# Designing a minibinder against a Xanthomonadales c-type cytochrome

The target is a c-type cytochrome from a Xanthomonadales bacterium.

Target sequence: MGQHRYMLLSAFIVVTLAACAKEEPAAPDQTAGNTVAAPEDGAGVRTLAQRMARGGKLYAAHCAACHQASGQGLAGAFPPLAGSDYLEAGPAAVTDVILNGLKGPITVNGMVYNSVMPNMSYLGDGDVADVVTFVMNSWGNPGGEVSAGEVSAARSKAVP

Starting binder sequence: DKEKEQEKKYFKDFLELFKKFLKEFKEAIEEGDEEKIEIKYRMYKPFIEEIKYKGEQNPELWELYLEEMKKL

Structure prediction before any mutation:
Amino acid sequence: MGQHRYMLLSAFIVVTLAACAKEEPAAPDQTAGNTVAAPEDGAGVRTLAQRMARGGKLYAAHCAACHQASGQGLAGAFPPLAGSDYLEAGPAAVTDVILNGLKGPITVNGMVYNSVMPNMSYLGDGDVADVVTFVMNSWGNPGGEVSAGEVSAARSKAVP
Amino acid sequence: DKEKEQEKKYFKDFLELFKKFLKEFKEAIEEGDEEKIEIKYRMYKPFIEEIKYKGEQNPELWELYLEEMKKL
Repeated sequence: MGQHRYMLLSAFIVVTLAACAKEEPAAPDQTAGNTVAAPEDGAGVRTLAQRMARGGKLYAAHCAACHQASGQGLAGAFPPLAGSDYLEAGPAAVTDVILNGLKGPITVNGMVYNSVMPNMSYLGDGDVADVVTFVMNSWGNPGGEVSAGEVSAARSKAVP
Repeated sequence: DKEKEQEKKYFKDFLELFKKFLKEFKEAIEEGDEEKIEIKYRMYKPFIEEIKYKGEQNPELWELYLEEMKKL
């Protein structure tokens, strides 16, 4: 009997029940409405180091299973982020990929990846901003930052 | 020829990563860590979509997936 397979099906059921835990009214600690809605990226409120630390935790939780902790990806499936020539397009392009997903062939460091990256638009604007900033400033990548406001604007243009 | 063999090698590596992910997902469920379970569930979707996409494009990869899952 495939108990392992049945446990995966049970994992679906358990996760569905955990999603029903949103029964708590969408806790006002979705930061945008609950704390004073002060400008999240207002004039030096957070340093780059603070954004990197927050983005790194988000990366570990949401991205590293595919792109790996060192950003090296997996040949043939998940393109590298570390030293990626794809990131030379800048943080805005990376933001678009995270918000909209990526499908069909791309070339990264000379290797073709024809895999699907589903959109991650479930991440809030500040979270996306910090993850993108972390990725752009990690592993010797070219640098750059994106604000939550820039992510919000990019989200408004989701259909090219 | 080389292209087909390289594609199978890459997909085998992908399946090993998927099996590692499944082990971690199972551990999160056994621990009852609801936050970790939710995150693992979201990461599960990309793996499944990749398997479906590759399997639809190349039936040999779908057979390889089924064969590897029987070992679990």

Every structure and binding outcome described here is computed rather than measured.

## Side chains of binder helices 1 and 2

Step 1, F14W in helix 1, is computed to be unfavorable. The starting design is the template, the best design so far, on which each change is made. It has no reliably predicted position on the target, and enlarging the ring of its Phe14 does not supply one, so there are no dependable contacts to compare.

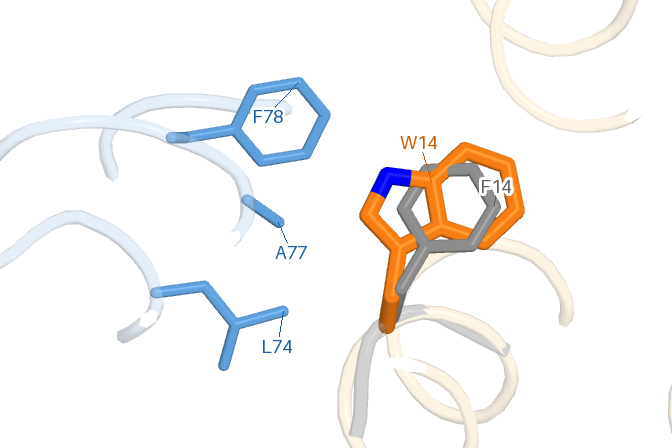
F14W near the target's Leu74, Ala77 and Phe78, with the old binder laid onto the new pose, the old side chain gray, the new one orange and target residues blue. In every panel, a dashed line is a polar contact in that particular model; the text goes by what most predictions agree on, which may be fewer bonds.

Step 2, F47H in helix 2, is predicted to impair binding. Histidine keeps a flat ring but is smaller and more polar than phenylalanine. The binder's placement stays uncertain, so any cost from losing nonpolar surface is conjecture.

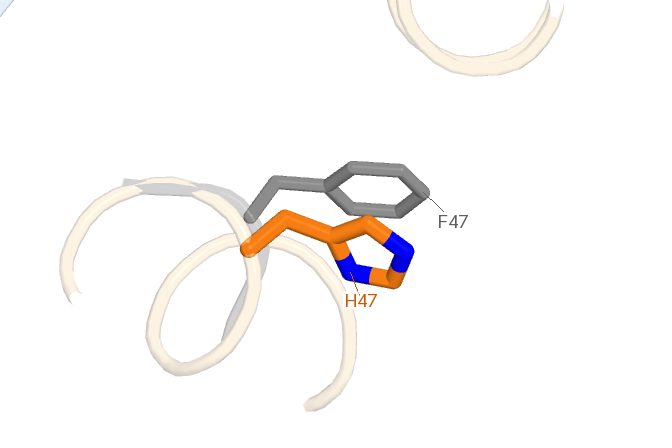
F47H, with the old binder laid onto the new pose and no target residue close enough to draw.

With K54M in step 3, the modelled interaction gets weaker. Methionine preserves much of the length of this helix 2 lysine but lacks its charged, hydrogen-bonding tip. Neither version docks convincingly enough to show a partner for it.

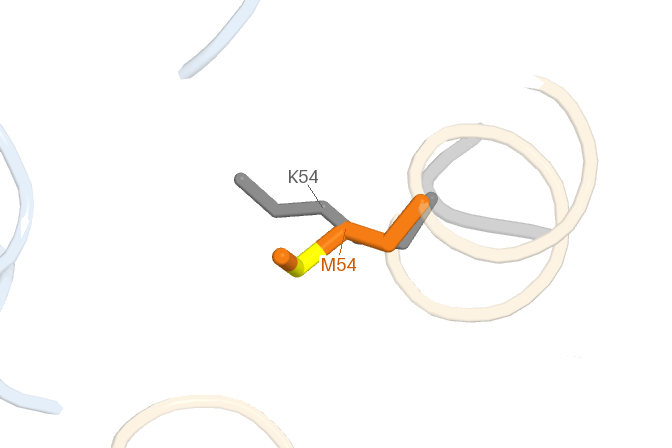
K54M, with the old binder laid onto the new pose and no target residue close enough to draw.

Step 4 returns to helix 1 with F14L, which is computed to be unfavorable. Leucine is still hydrophobic, but replaces the broad ring with a smaller, branched group. The complex remains unresolved.

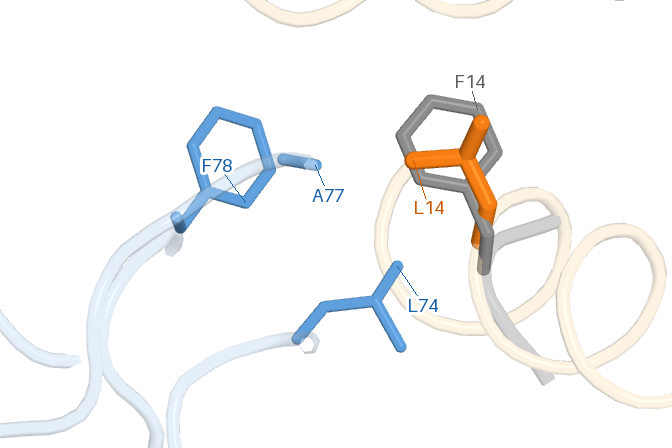
F14L near the target's Leu74, Ala77 and Phe78, with the old binder laid onto the new pose.

F14Y, in step 5, is predicted to impair binding. Tyrosine adds only a hydroxyl to the ring, and again no trustworthy pose emerges. Larger, smaller and more polar replacements all trail phenylalanine, which suggests that its shape and nonpolar character suit the position.

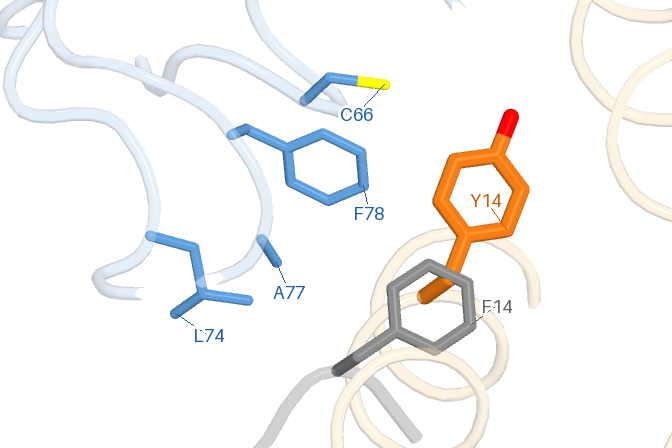
F14Y near the target's Cys66, Leu74, Ala77 and Phe78.

In step 6, F47M makes the modelled interaction weaker, and the placement is still doubtful. Methionine is nonpolar but flexible, whereas the earlier histidine is rigid but polar. Position 47 may need both the rigidity and the hydrophobicity of phenylalanine.

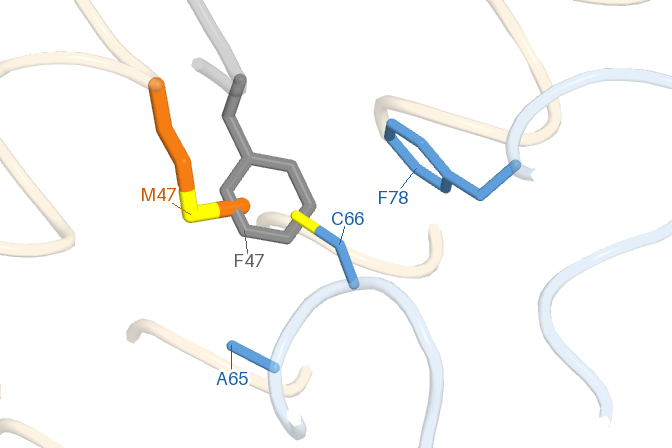
F47M near the target's Ala65, Cys66 and Phe78.

Step 7, M43W in helix 2, is computed to be unfavorable. The bulky indole may be hard to accommodate, although no reliable pose exists to show a clash. The starting design remains the template.

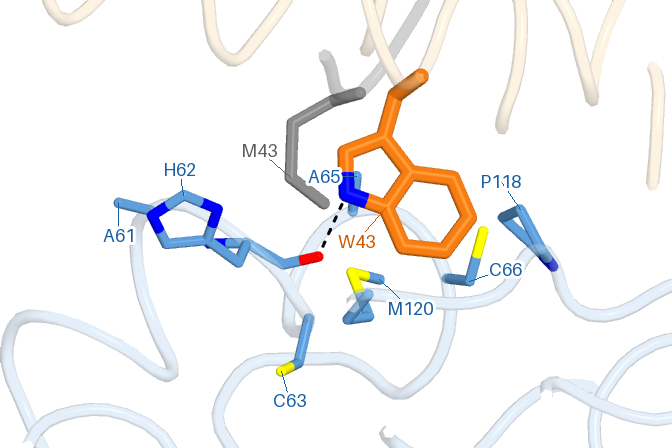
M43W among target residues including His62, Ala65, Cys66, Pro118 and Met120.

## Charged positions along helix 2

R42H, in step 8, is predicted to improve binding. With arginine here the binder has no settled placement; with histidine it docks, and His42 rests against Tyr122 in a target loop. A compact, mostly uncharged ring plausibly fits this aromatic neighbor better than a long, charged side chain does. The variant becomes the template, and its contacts can now be compared with those of later changes.

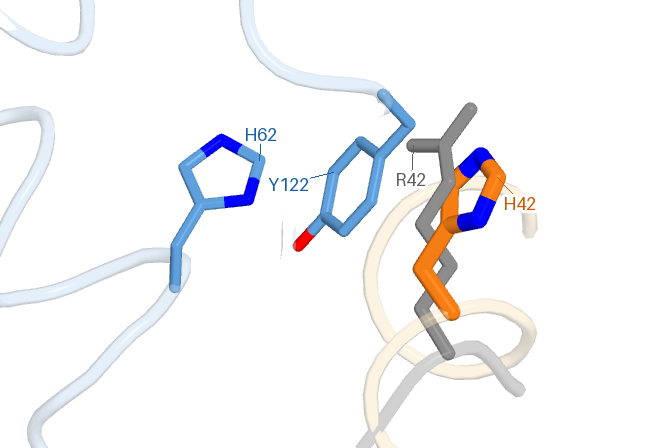
R42H beside the target's His62 and Tyr122.

With K54Q in step 9, the modelled interaction gets much weaker. In the template, Lys54 donates a hydrogen bond to the backbone of the target's Asn114, a strand residue. With glutamine, the whole binder loses its defined pose. Glutamine can also donate hydrogen bonds, but it is shorter and neutral, so lysine's reach or charge probably matters.

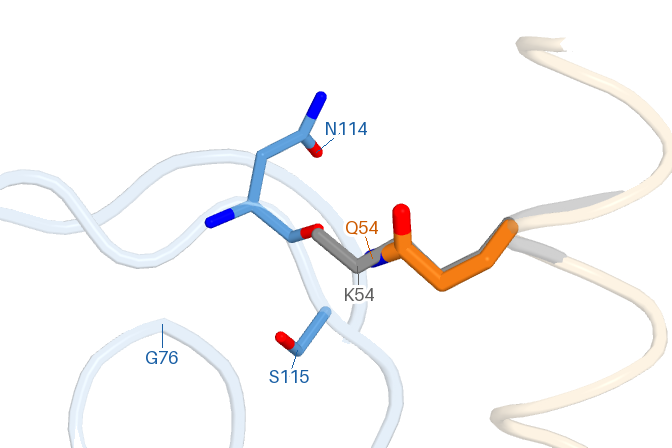
K54Q near the target's Gly76, Asn114 and Ser115, with the variant laid onto the earlier pose.

Step 10, K45P, is computed to be unfavorable. Lys45 lies against the target's Pro118, whereas proline makes no consistent contact. The binder also shifts, separating its Phe14, Leu17 and Phe47 from the target's Ala77, Phe78 and Cys66, respectively. Proline lacks the backbone NH needed for helical hydrogen bonding, and placing one next to the binder's existing Pro46 may distort helix 2 enough to disturb distant contacts.

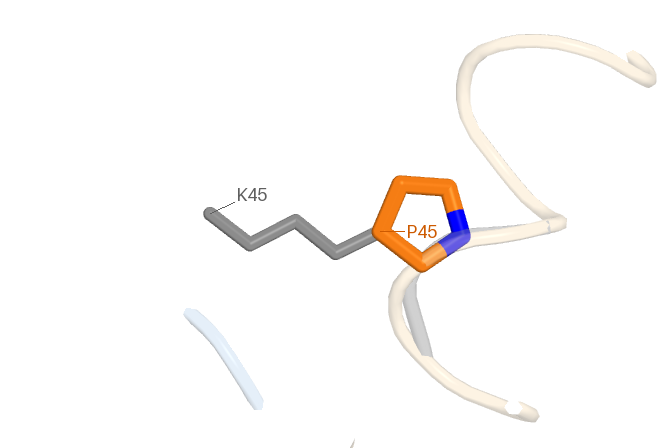
K45P, with the old binder laid onto the new pose and no target residue close enough to draw.

## Position 10 of helix 1

Y10D, in step 11, is predicted to impair binding severely. The binder's Tyr10 covers the target's loop residues Ala75 and Gly76 and its strand residue Met111. With aspartate, the binder can no longer be placed reliably. These target residues offer nonpolar surface and exposed backbone, a good bed for a flat ring and probably a poor one for a short carboxylate that favors water. The R42H design stays the template.

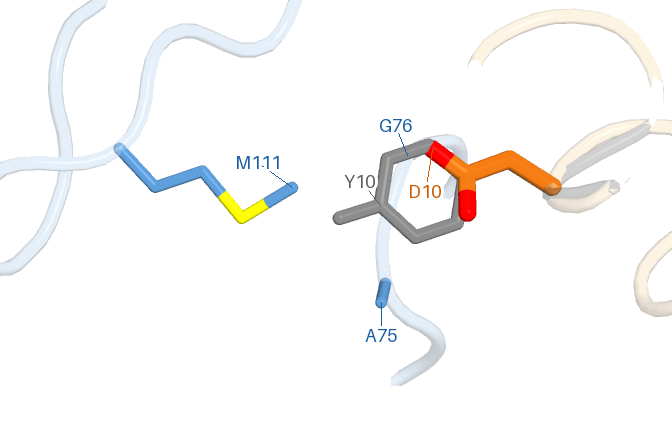
Y10D near the target's Ala75, Gly76 and Met111, with the variant laid onto the earlier pose.

## The middle of helix 2

Step 12, P46A, is computed to be highly favorable. Both proline and alanine touch the target's Pro118, so the local partner is unchanged. Elsewhere, the binder's Lys54 gains a hydrogen bond to the backbone of the target's Gly76, while the binder's Glu49 loses contact with Pro118.

The likely explanation lies in the backbone. Alanine restores a helical NH while keeping the side chain small, which may let helix 2 seat better along its length. A change can thus act mainly through residues some turns away. The template now carries R42H+P46A.

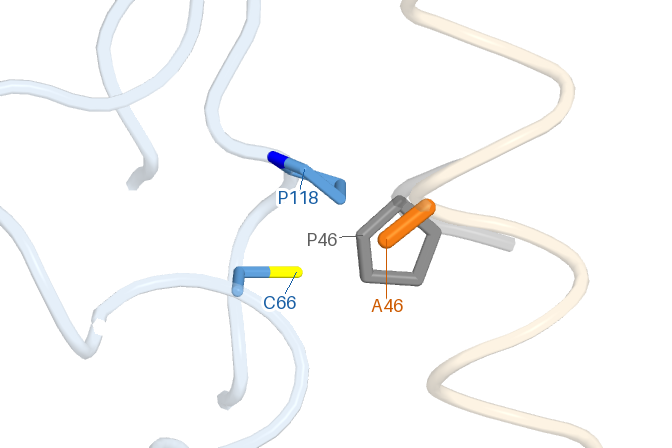
P46A beside the target's Cys66 and Pro118.

In step 13, H42D makes the modelled interaction far weaker. Aspartate still touches the target's Tyr122, but the binder's Lys54 loses its bond to the target's Gly76, and Glu49 returns to the target's Pro118. Keeping a contact does not guarantee keeping its quality: a carboxylate offers little surface to an aromatic ring. Since histidine outperforms both arginine and aspartate, a largely neutral ring seems the better partner.

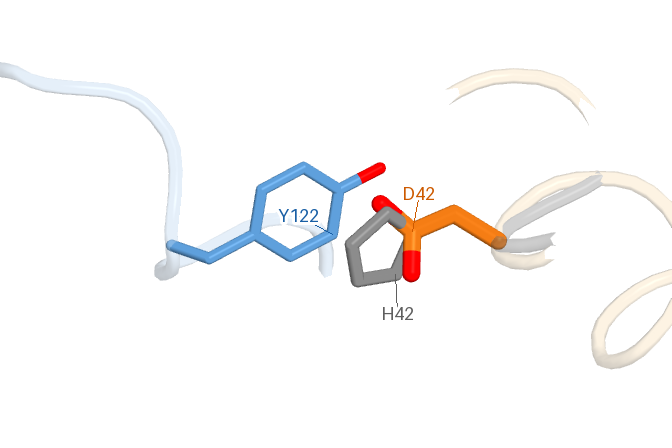
H42D beside the target's Tyr122, with the old binder laid onto the new pose.

M43A, in step 14, is predicted to improve binding. Met43 presses against His62 in a target helix, whereas alanine only grazes the nearby Ala65. The binder's Glu49 also regains the target's Pro118, but that contact appears with H42D too and is absent after P46A, so it is a poor guide to the outcome.

Together with the earlier tryptophan result, this suggests that space at position 43 is tight and that a small side chain lets the helices meet more comfortably. The template becomes R42H+M43A+P46A.

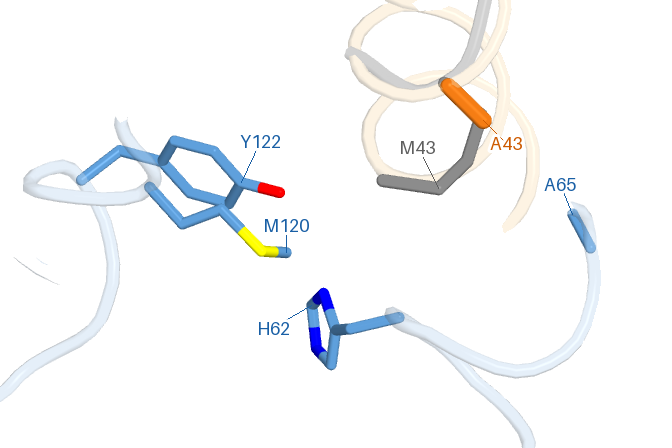
M43A near the target's His62, Ala65, Met120 and Tyr122.

## Around the target's Ser115, Ala61 and Phe78

Step 15, E50Y in helix 2, is computed to be roughly neutral. Glu50 lies against the target's Ser115 and hydrogen-bonds to it and to the backbone of Val116. Tyrosine gives up those bonds but spreads across the target's Ala77, Phe78, Ser115 and Val116. The pose shifts, pulling the binder's Phe14 off Ala77 and breaking the bond from Lys54 to the target's Gly76. The added packing appears to offset these losses without exceeding them, and the template keeps Glu50.

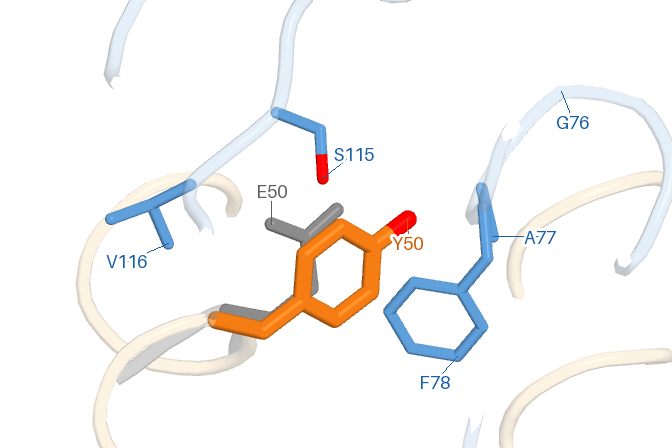
E50Y among the target's Gly76, Ala77, Phe78, Ser115 and Val116.

With I39A in step 16, the modelled interaction stays about the same. Isoleucine and alanine at this helix 2 position both touch Ala61 and His62 of the target helix. The extra carbons of isoleucine apparently add little, and the template is left as it is.

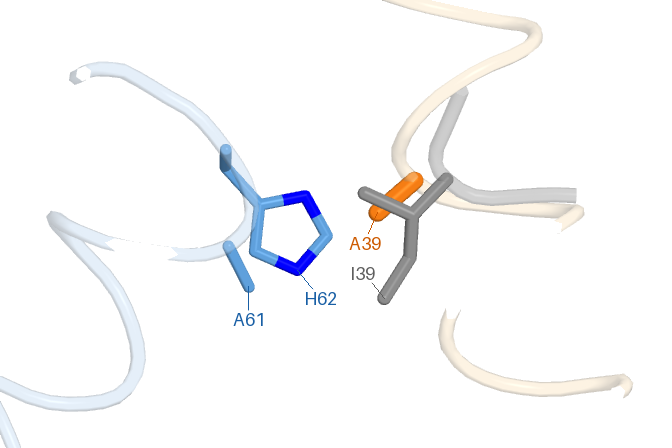
I39A beside the target's Ala61 and His62.

L17Y in helix 1, step 17, is predicted to impair binding. Leu17 nestles among the target's loop residues Gln68, Leu74 and Phe78. Tyrosine keeps Gln68 and Leu74, and reaches the target's Ala65, hydrogen-bonding to its backbone. However, it loses Phe78 and the binder moves. The new bond probably fails to repay the disrupted hydrophobic fit.

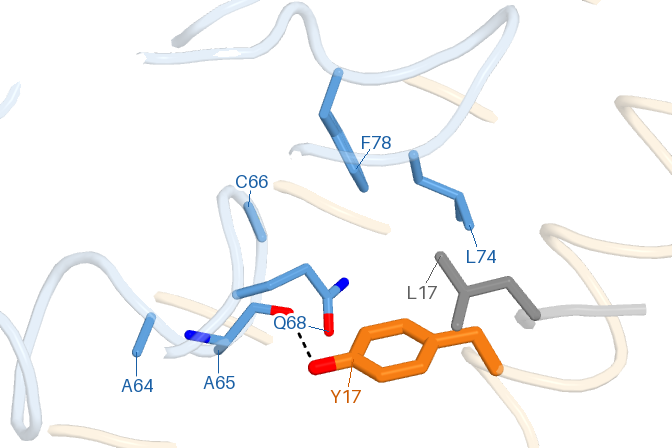
L17Y among target residues including Ala65, Gln68, Leu74 and Phe78.

Step 18, K54L, is computed to be strongly unfavorable. In this template, Lys54 links the backbones of the target's Gly76 and Asn114 through hydrogen bonds. A leucine side chain cannot form such bonds, and the predicted complex loses its definition. Methionine, glutamine and leucine all fall short here, consistent with a need for a long side chain whose positive tip can reach backbone carbonyls.

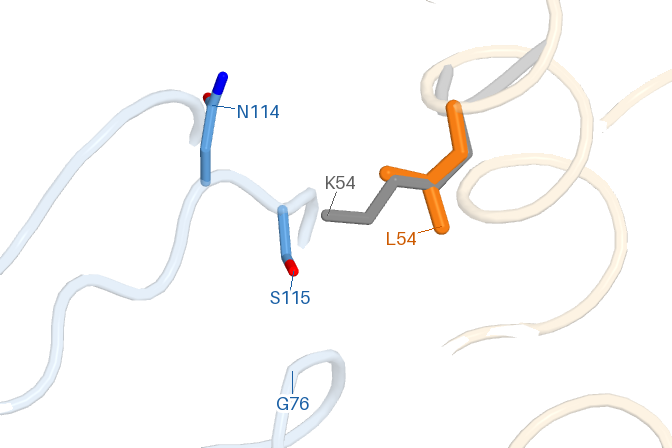
K54L near the target's Gly76, Asn114 and Ser115, with the variant laid onto the earlier pose.

## The resulting complex

The best design overall carries R42H+M43A+P46A. It is predicted to bind far better than the starting design, and its interface is modelled with confidence.

Final binder sequence: DKEKEQEKKYFKDFLELFKKFLKEFKEAIEEGDEEKIEIKYHAYKAFIEEIKYKGEQNPELWELYLEEMKKL

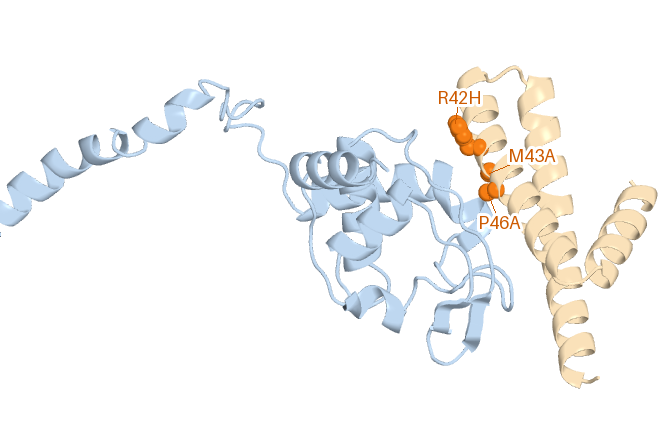
The whole final complex, with the target pale blue, the binder pale orange and the side chains that differ from the start as orange spheres.

## What this target wants from a binder

The predictions favor a hydrophobic face against the target's loop from Leu74 to Phe78 and the neighboring helix. The binder's Tyr10 covers the target's Ala75, Gly76 and Met111, Phe14 meets Ala77 and Phe78, and Leu17 fits among Gln68, Leu74 and Phe78. From helix 2, Phe47 joins them at the target's Ala65, Cys66 and Phe78. Phenylalanine is preferred at 14 and 47, although those comparisons come from uncertain poses. The binder's Phe21 also touches the target's Ala65 but is untested.

In the middle of helix 2, the models favor a histidine ring at 42 against the target's Tyr122, and small, helix-forming alanines at 43 and 46. Ala46 and Glu49 border the target's Pro118, while position 39 accepts isoleucine or alanine.

Farther along, the favored contacts are more polar. Lys54 bonds to the backbones of the target's Gly76 and Asn114, and every replacement tried is predicted to weaken binding. Glu50 bonds to the target's Ser115 and Val116, though tyrosine does about as well through packing. The untested Tyr53 lies along the target's Lys103, Asn114, Ser115 and Val116, and hydrogen-bonds to Asn114.

The predictions argue against proline at 45 or 46, bulk at 43, aspartate at 10 or 42, tyrosine at 17, and an uncharged side chain at 54.